The target is the nucleoid-associated protein Cag_1190 from Chlorobium chlorochromatii.

Target sequence: MAMPNLGDMMKQIQQAGEKMQEVQKQLERLVAHGEAGGGMVKATVSGKQKLLSLAIDPEIMDDYEMVQDLVVAAVNSALDASLKLAQDEIGKVTGGMMNPTELLKNLNLGQ

Starting nanobody: QWQLVESGGGLVQAGGSLRLSCTASGFISGLLLVGWYRQTAGNEREWVAFIFSTGRLKYADSVKGRFTISRDNAKNTVYLQMNSLKPEDTAVYYCAAETLSDGGAYYYWGQGTPVTVSS

Predicted structure:
């Protein structure tokens, strides 16, 4: 029975850490969009599920309850799109070697 | 379940008019807006006009002053009156509804009605 080579194990650990860093860099650069109300509210989020911006059409600003509902819907749509982009990017960067769902959990994303 | 059915498309000379109809086949819970999108071959659908459940209207800049959206709640129907038609208005026109439920927006589409504007 061949025992694992310690040098080979350390190389595998280093390579996994490098892949994790690469995934984090790519997720930070990804941008996803969501909208509601026929596009009167648009949200932009990062691949790490961070809200970056909102655009609200001034024509609805006099109806604050509608604005609130549309913002919630647009943000949730953008967050759903961001999760999908993150899962796809993890698959691309890791060549399918890592479980995207488990990796996102380890990065405290997609909970 | 409910469906959206468009009608009123066809061939018309430039400068002419058409009225599109969109009828819902049932009650639509959480309805926010009904409106019209259009699509030319090889391009993404673009919005044209919306009427919100509150009665608020929104028009794309390319159709302002030429198109009018209205509704008849008794018939469960939304109309798009298209006047002063131009060849660039040639597209398949889709009726769409947006609903809000549980913090999400959901879109429902009709089958489309072709409009051709000849010069």
């Amino acid at each position: 029975m061949a025992m694992p080579n310690l040098g080979d194990m350390m190389k595998q650990i280093q390579q996994a850490g490098e892949k994790m860093q690469e995934v984090q860099k790519q997720l930070e650069r990804l941008v996803a969009h969501g909208e509601a109300g026929g596009g009167m509210v648009k949200a932009t989020v990062s691949g790490k599920q961070k809200l970056l911006s909102l655009a609200i059409d001034p024509e609805i600003m006099d109806d604050y309850e509608m604005v609130q509902d549309l913002v919630v819907a647009a943000v949730n749509s953008a967050l759903d799109a961001s999760l999908k982009l993150a899962q796809d990017e993890i698959g691309k960067v890791t060549g399918g070697m890592m479980n995207p769902t488990e990796l996102l959990k380890n990065l405290n994303l997609g909970q | 379940q409910w469906q959206l059915v468009e009608s009123g498309g066809g061939l018309v000379q430039a400068g002419g008019s058409l009225r599109l109809s969109c009828t819902a086949s049932g009650f639509i819970s959480g309805l926010l807006l009904v409106g019209w999108y259009r699509q030319t071959a090889g391009n993404e659908r673009e919005w044209v006009a919306f009427i919100f459940s509150t009665g608020r209207l929104k028009y794309a800049d390319s159709v302002k002053g030429r198109f009018t959206i209205s509704r008849d709640n008794a018939k469960n129907t939304v109309y798009l009156q298209m006047n002063s038609l131009k060849p660039e208005d040639t597209a398949v026109y889709y009726c769409a509804a947006e609903t809000l439920s549980d913090g999400g927006a959901y879109y429902y589409w009709g089958q489309g009605t072709p409009v051709t504007v000849s010069s």

Every structure and binding effect described here is computed, not measured.

The first variant changes binder Phe52 to Ile, Arg56 to Val and Gly103 to Tyr, numbering sequentially along the chain. In CDR2, Phe52 rests against target Gly37, Met40 and Met66, and Arg56 forms a salt bridge with target Asp62. In CDR3, the Gly103 backbone hydrogen-bonds to target Asn76. This binder is predicted to be a far weaker hit than the starting design, which remains the incumbent, the best so far. No reliable binding arrangement emerges, and the loss cannot be assigned to any one replacement.

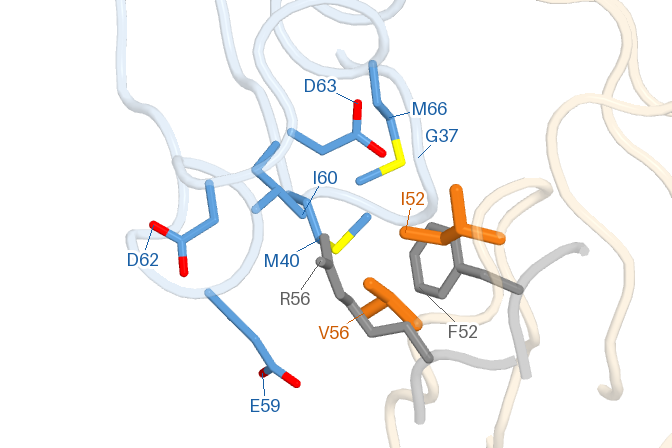
Binder Phe52 to Ile and Arg56 to Val near target Gly37, Met40, Asp62 and Met66, with old side chains gray, new ones orange and target residues blue. These views use one predicted model apiece and draw its polar contacts as dashes; some don't hold up in repeat predictions, and the text doesn't count them.

Next comes binder Lys58 to Ser, in CDR2. The lysine touches target Met40 and pairs with target Asp57 and Glu59. The predicted effect on binding is about neutral, and the incumbent stays. Ser58 hydrogen-bonds to target Glu59 while binder Trp47 reaches target Met40, which may offset the lost salt bridges.

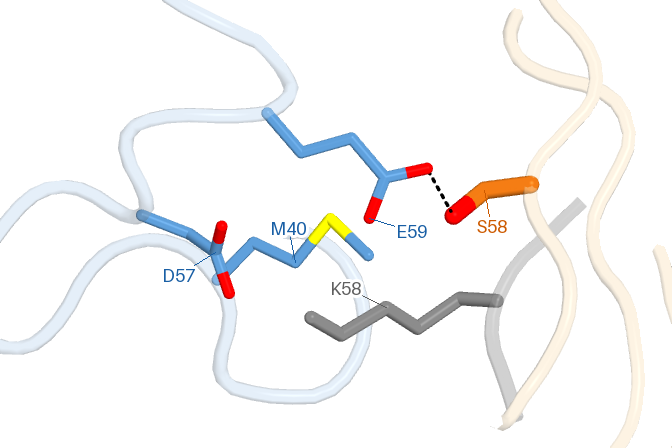
Binder Lys58 to Ser beside target Met40, Asp57 and Glu59.

Binder Phe52 to Tyr adds a hydroxyl to the ring lying against target Gly37, Met40 and Met66. Following this replacement, the binder is predicted to bind slightly more strongly and becomes the incumbent. Tyr52 still touches target Gly37 and Met40, and its new hydrogen bond to the Gly37 backbone probably supplies the gain.

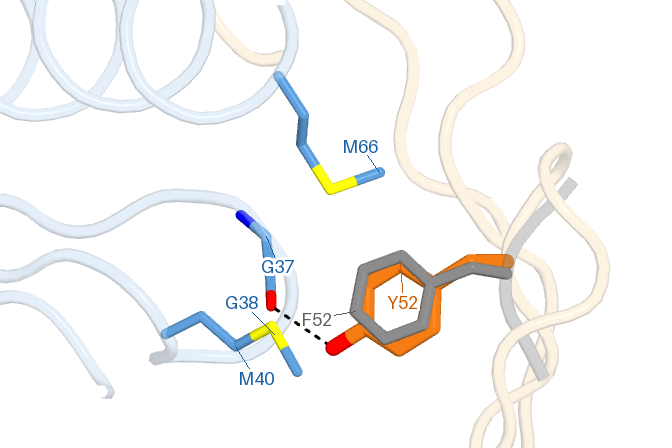
Binder Phe52 to Tyr with target Gly37, Gly38, Met40 and Met66.

The next variant combines binder Leu32 to Phe, Lys58 to Arg and Ala105 to Pro. Leu32, in CDR1, grazes target Gly37, Met66 and Leu70; Lys58 meets target Met40, Asp57 and Glu59; and Ala105, in CDR3, brushes target Ala36 and Ala73. The result is a stronger predicted hit, and all three replacements carry forward. Phe32 settles against target Met66 and Leu70, Pro105 meets target Ala73 and Ser77, and Arg58 keeps the lysine's partners. Fuller coverage of the helical surface is a plausible cause, though no replacement is tested alone.

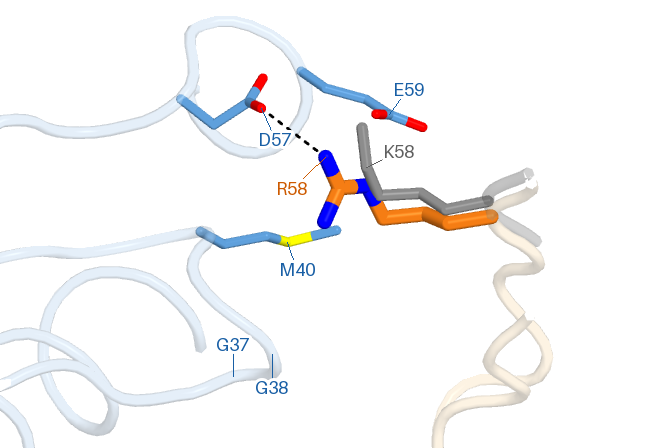
Binder Lys58 to Arg near target Met40, Asp57 and Glu59.

Within CDR3, consider binder Leu100 to Trp, Gly103 to Ile and Gly104 to Tyr. Leu100 contacts target Asp69 and Leu70, Gly103 hydrogen-bonds to target Asn76, and Gly104 skims target Ala73 and Asn76. The computed effect on binding is a large reduction, so the incumbent stands. The binder cannot be placed with confidence. Three bulkier residues may crowd the loop or forbid backbone shapes that glycine allows.

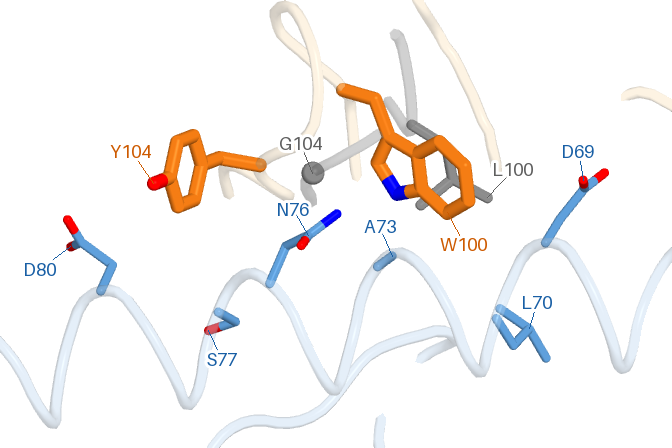
Binder Leu100 to Trp and Gly104 to Tyr along target Asp69, Leu70, Ala73 and Asn76.

Another variant takes binder Phe32 to Asp, Phe50 to Leu and Tyr52 to Glu. Phe32 covers target Met66 and Leu70, Phe50 in CDR2 lies on target Gly38, and Tyr52 engages target Gly37, Met40 and Met66. Following these replacements, the binder is expected to bind far more weakly and is set aside. It yields no dependable complex. Putting carboxylates where rings met a largely nonpolar patch is probably costly, especially with acidic target residues nearby.

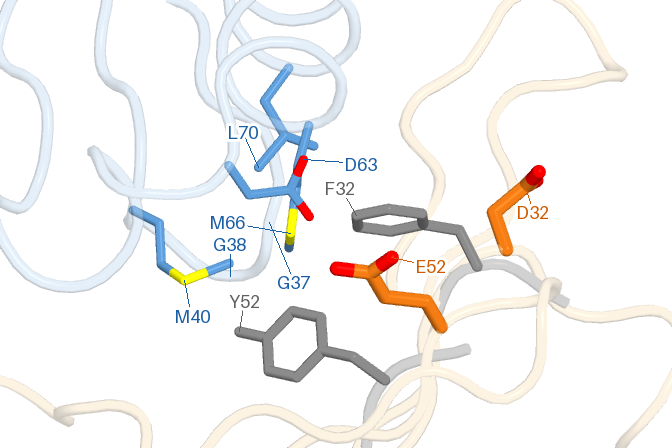
Binder Tyr52 to Glu and Phe32 to Asp with target Gly37, Met40, Met66 and Leu70.

Binder Thr54 to Asn alters a CDR2 residue that only just reaches target Asp63. This binder is predicted to be a comparable hit to the incumbent, which is retained. Asn54 makes only glancing contact with target Asp63 and Met66, suggesting a peripheral position where either polar side chain serves.

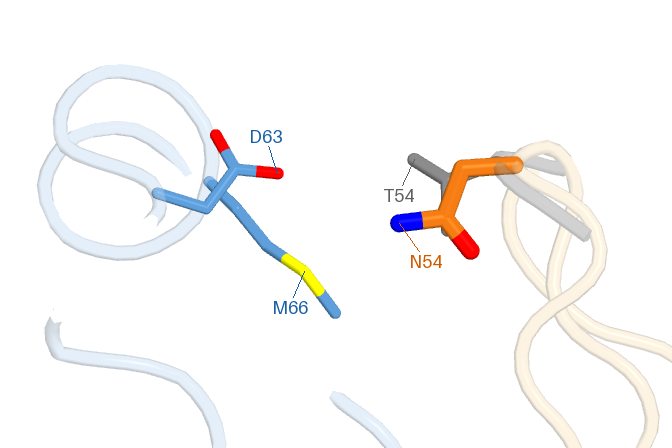
Binder Thr54 to Asn beside target Asp63 and Met66.

Binder Thr54 to Asn now accompanies Phe32 to Leu and Leu100 to Ile. Thr54 grazes target Asp63, Phe32 covers target Met66 and Leu70, and Leu100 meets target Asp69 and Leu70. The predicted effect on binding is a slight reduction, leaving the incumbent in place. Leu32 keeps only target Leu70 and Ile100 only target Asp69, while Asn54 touches target Met66. Binder Arg58 also loses its salt bridges. Thinner packing and lost charge pairing may both contribute.

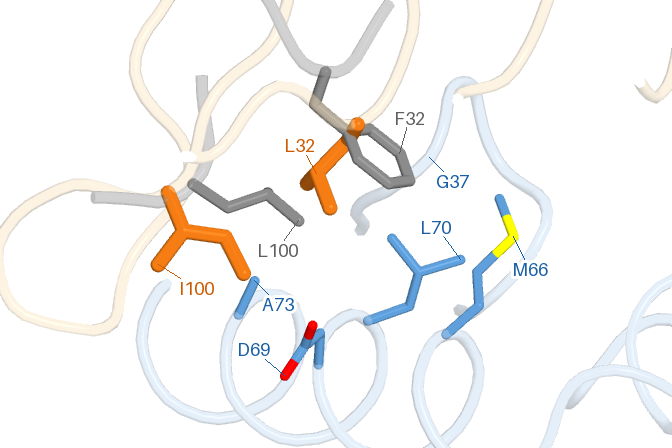
Binder Phe32 to Leu and Leu100 to Ile near target Met66, Asp69 and Leu70.

Now take binder Phe32 to Leu, Arg58 to Met and Gly103 to Ile. Phe32 lies against target Met66 and Leu70, Arg58 engages target Met40, Asp57 and Glu59, and Gly103 bonds to target Asn76. Following these replacements, the binder is modelled as binding more weakly and is not kept. It shifts on the target: Leu32 moves to target Asp69, Met58 lies among target Met40, Glu59, Ile60 and Met66, and Ile103 has no stable partner. Binder Phe50 and Tyr52 lose their hold on target Gly38 and Gly37, which the new contacts apparently fail to repay.

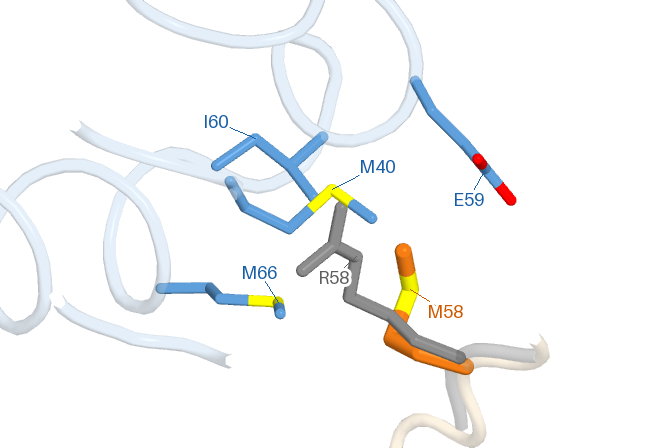
Binder Arg58 to Met among target Met40, Glu59, Ile60 and Met66, with the old binder overlaid on the new pose.

The next replacements are binder Phe50 to Thr, Arg56 to Glu and Leu100 to His. Phe50 sits on target Gly38, and Leu100 on target Asp69 and Leu70. Arg56 touches target Ile60, bonds to the target's Glu59 backbone and pairs with its Asp62. This binder is a far weaker predicted hit, and the incumbent holds. No trustworthy arrangement is found. Repulsion between Glu56 and the target's acids is one possible cause, and loss of the Phe50 ring another.

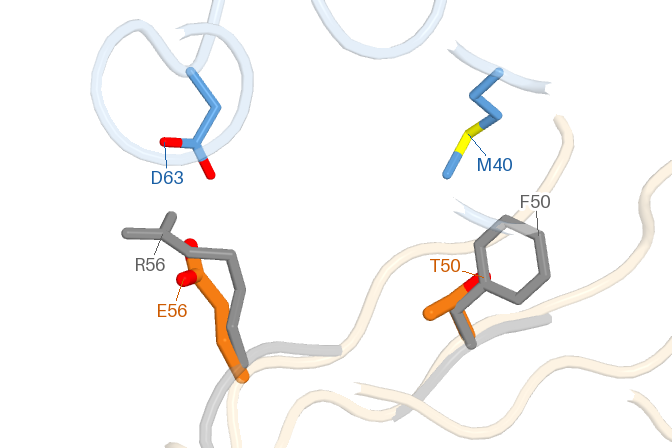
Binder Arg56 to Glu and Phe50 to Thr near target Met40 and Asp63, with the old binder overlaid on the new pose.

Consider binder Gly30 to Glu in CDR1, with Asp102 to Gly and Gly104 to Met in CDR3. Neither Gly30 nor Asp102 consistently touches the target, and Gly104 only skims target Ala73 and Asn76. The predicted effect on binding is an improvement, making this variant the incumbent. Met104 extends along target Asn76, Ser77 and Asp80, while Glu30 and Gly102 find no lasting partners. The added packing may help, although this variant alone cannot separate the three replacements.

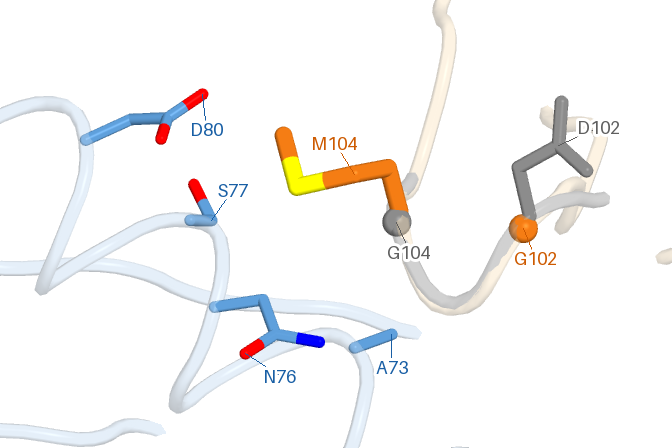
Binder Gly104 to Met and Asp102 to Gly with target Ala73, Asn76, Ser77 and Asp80.

Another combination is binder Arg58 to Val, Pro105 to Val and Tyr107 to Thr. Arg58 engages target Met40, Asp57 and Glu59, Pro105 meets target Ala73 and Ser77, and Tyr107 in CDR3 hydrogen-bonds to the target's Glu35 backbone. Following these replacements, the binder is expected to bind more weakly and is dropped. Val58 retains only target Met40, Val105 touches target Ala36 and Ala73, and Thr107 has no regular contact. The missing polar bonds may matter, as may binder Tyr52 losing its packing against target Gly37 and Met40.

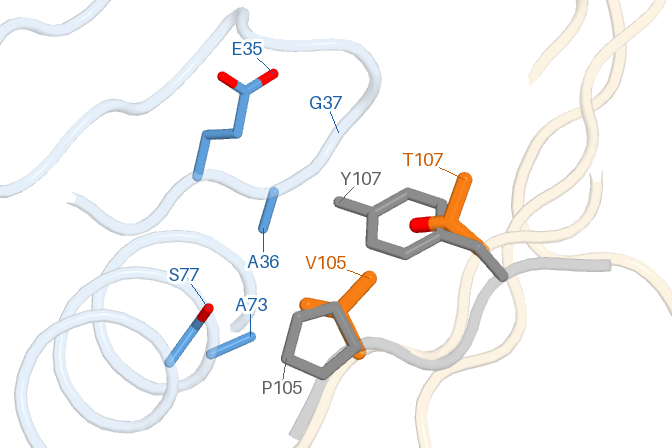
Binder Pro105 to Val and Tyr107 to Thr near target Glu35, Ala36, Ala73 and Ser77.

Binder Leu100 to Tyr enlarges a residue that, in this incumbent, lightly brushes target Asp69, Leu70 and Ala73. The variant is predicted to be a weaker hit, so leucine stays. Tyr100 presses against target Leu70 and Ala73, and binder Glu98 gains a hydrogen bond to the target's Gly38 backbone. These contacts do not explain the decline.

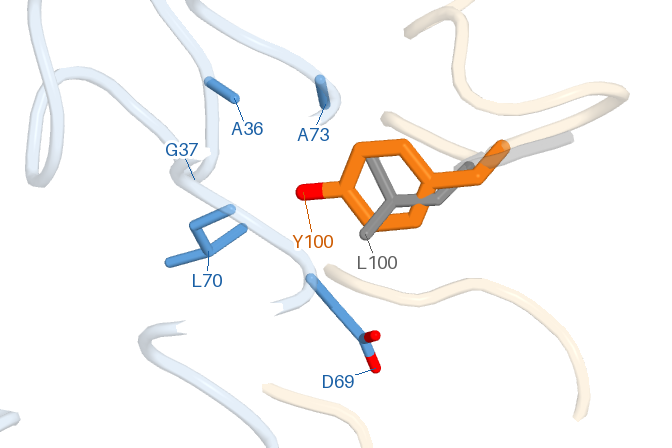
Binder Leu100 to Tyr beside target Asp69, Leu70 and Ala73.

Next are binder Tyr52 to Ser, Arg56 to Tyr and Met104 to Tyr. Tyr52 holds target Gly37, Met40 and Met66; Arg56 bonds to target Glu59 and Asp62; and Met104 lies along target Asn76, Ser77 and Asp80. The computed effect on binding is a large reduction, and the incumbent remains. Ser52 scarcely reaches target Met66. Tyr56 and Tyr104 both pack against the target, hydrogen-bonding to its Glu59 and Asp80 respectively. These contacts may be poor substitutes for the ring at binder position 52 and the salt bridge from 56.

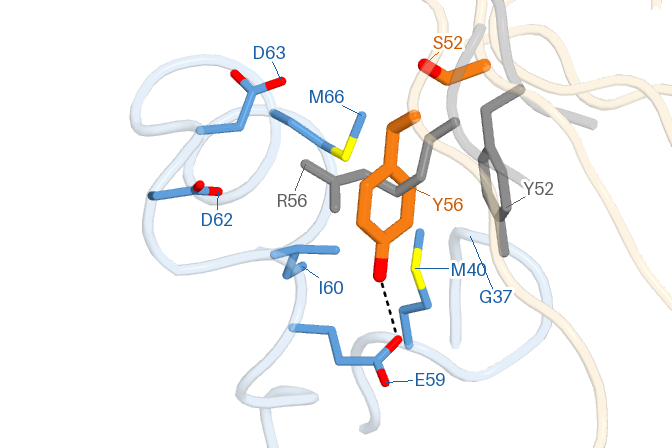
Binder Arg56 to Tyr and Tyr52 to Ser with target Gly37, Met40, Glu59, Asp62 and Met66.

Binder Met104 to Ser shortens the side chain lying along target Asn76, Ser77 and Asp80. Following this replacement, the binder is predicted to bind more weakly, so methionine stays. Ser104 makes only faint contact with target Ala73, Asn76 and Asp80. Because the replacement is isolated, it supports the inference that methionine's reach along the helix contributes.

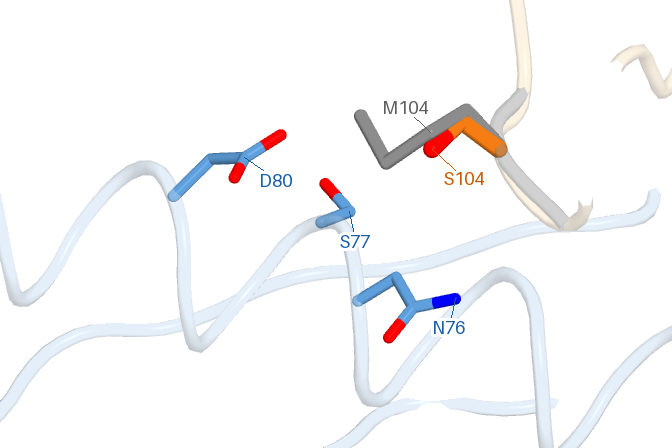
Binder Met104 to Ser beside target Asn76, Ser77 and Asp80.

The best design overall carries Gly30 to Glu, Leu32 to Phe, Phe52 to Tyr, Lys58 to Arg, Asp102 to Gly, Gly104 to Met and Ala105 to Pro. It is predicted to bind far better than the start, with moderate confidence in the modelled interface.

Its sequence: QWQLVESGGGLVQAGGSLRLSCTASGFISELFLVGWYRQTAGNEREWVAFIYSTGRLRYADSVKGRFTISRDNAKNTVYLQMNSLKPEDTAVYYCAAETLSGGMPYYYWGQGTPVTVSS

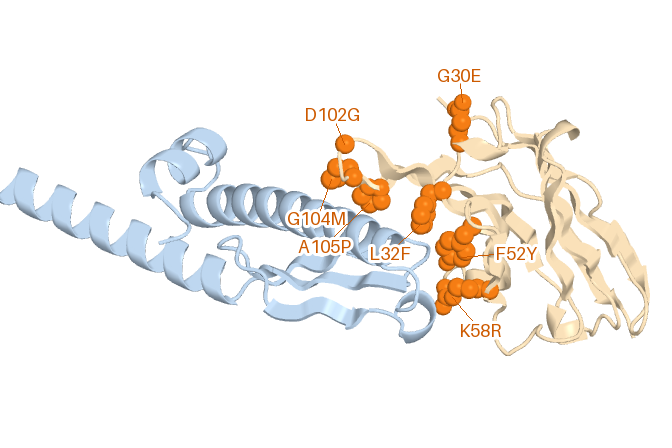
The whole final complex, with the target pale blue, the binder pale orange and side chains that differ from the start as orange spheres.

The predictions favor aromatic binder residues over the target's glycine loop and the adjoining nonpolar patch: Phe50 on target Gly38, Tyr52 on target Gly37, Met40 and Met66, and Phe32 on target Met66 and Leu70. Binder Arg56 and Arg58 complement the target's Asp57, Glu59 and Asp62, although the neutral serine variant suggests that charge at 58 is not essential. Binder Glu98 and Tyr107 hydrogen-bond to the target backbone at Gly37 and Glu35. Along the target helix, the favored binder residues are leucine at 100, glycine at 103, a long, flexible methionine at 104 and a compact proline at 105.

The predictions disfavor tyrosine at binder position 100 and serine at 104. With less certainty, since these replacements come only in groups, they also argue against acids at 32, 52 or 56, loss of the rings at 50 or 52, and bulk at 103.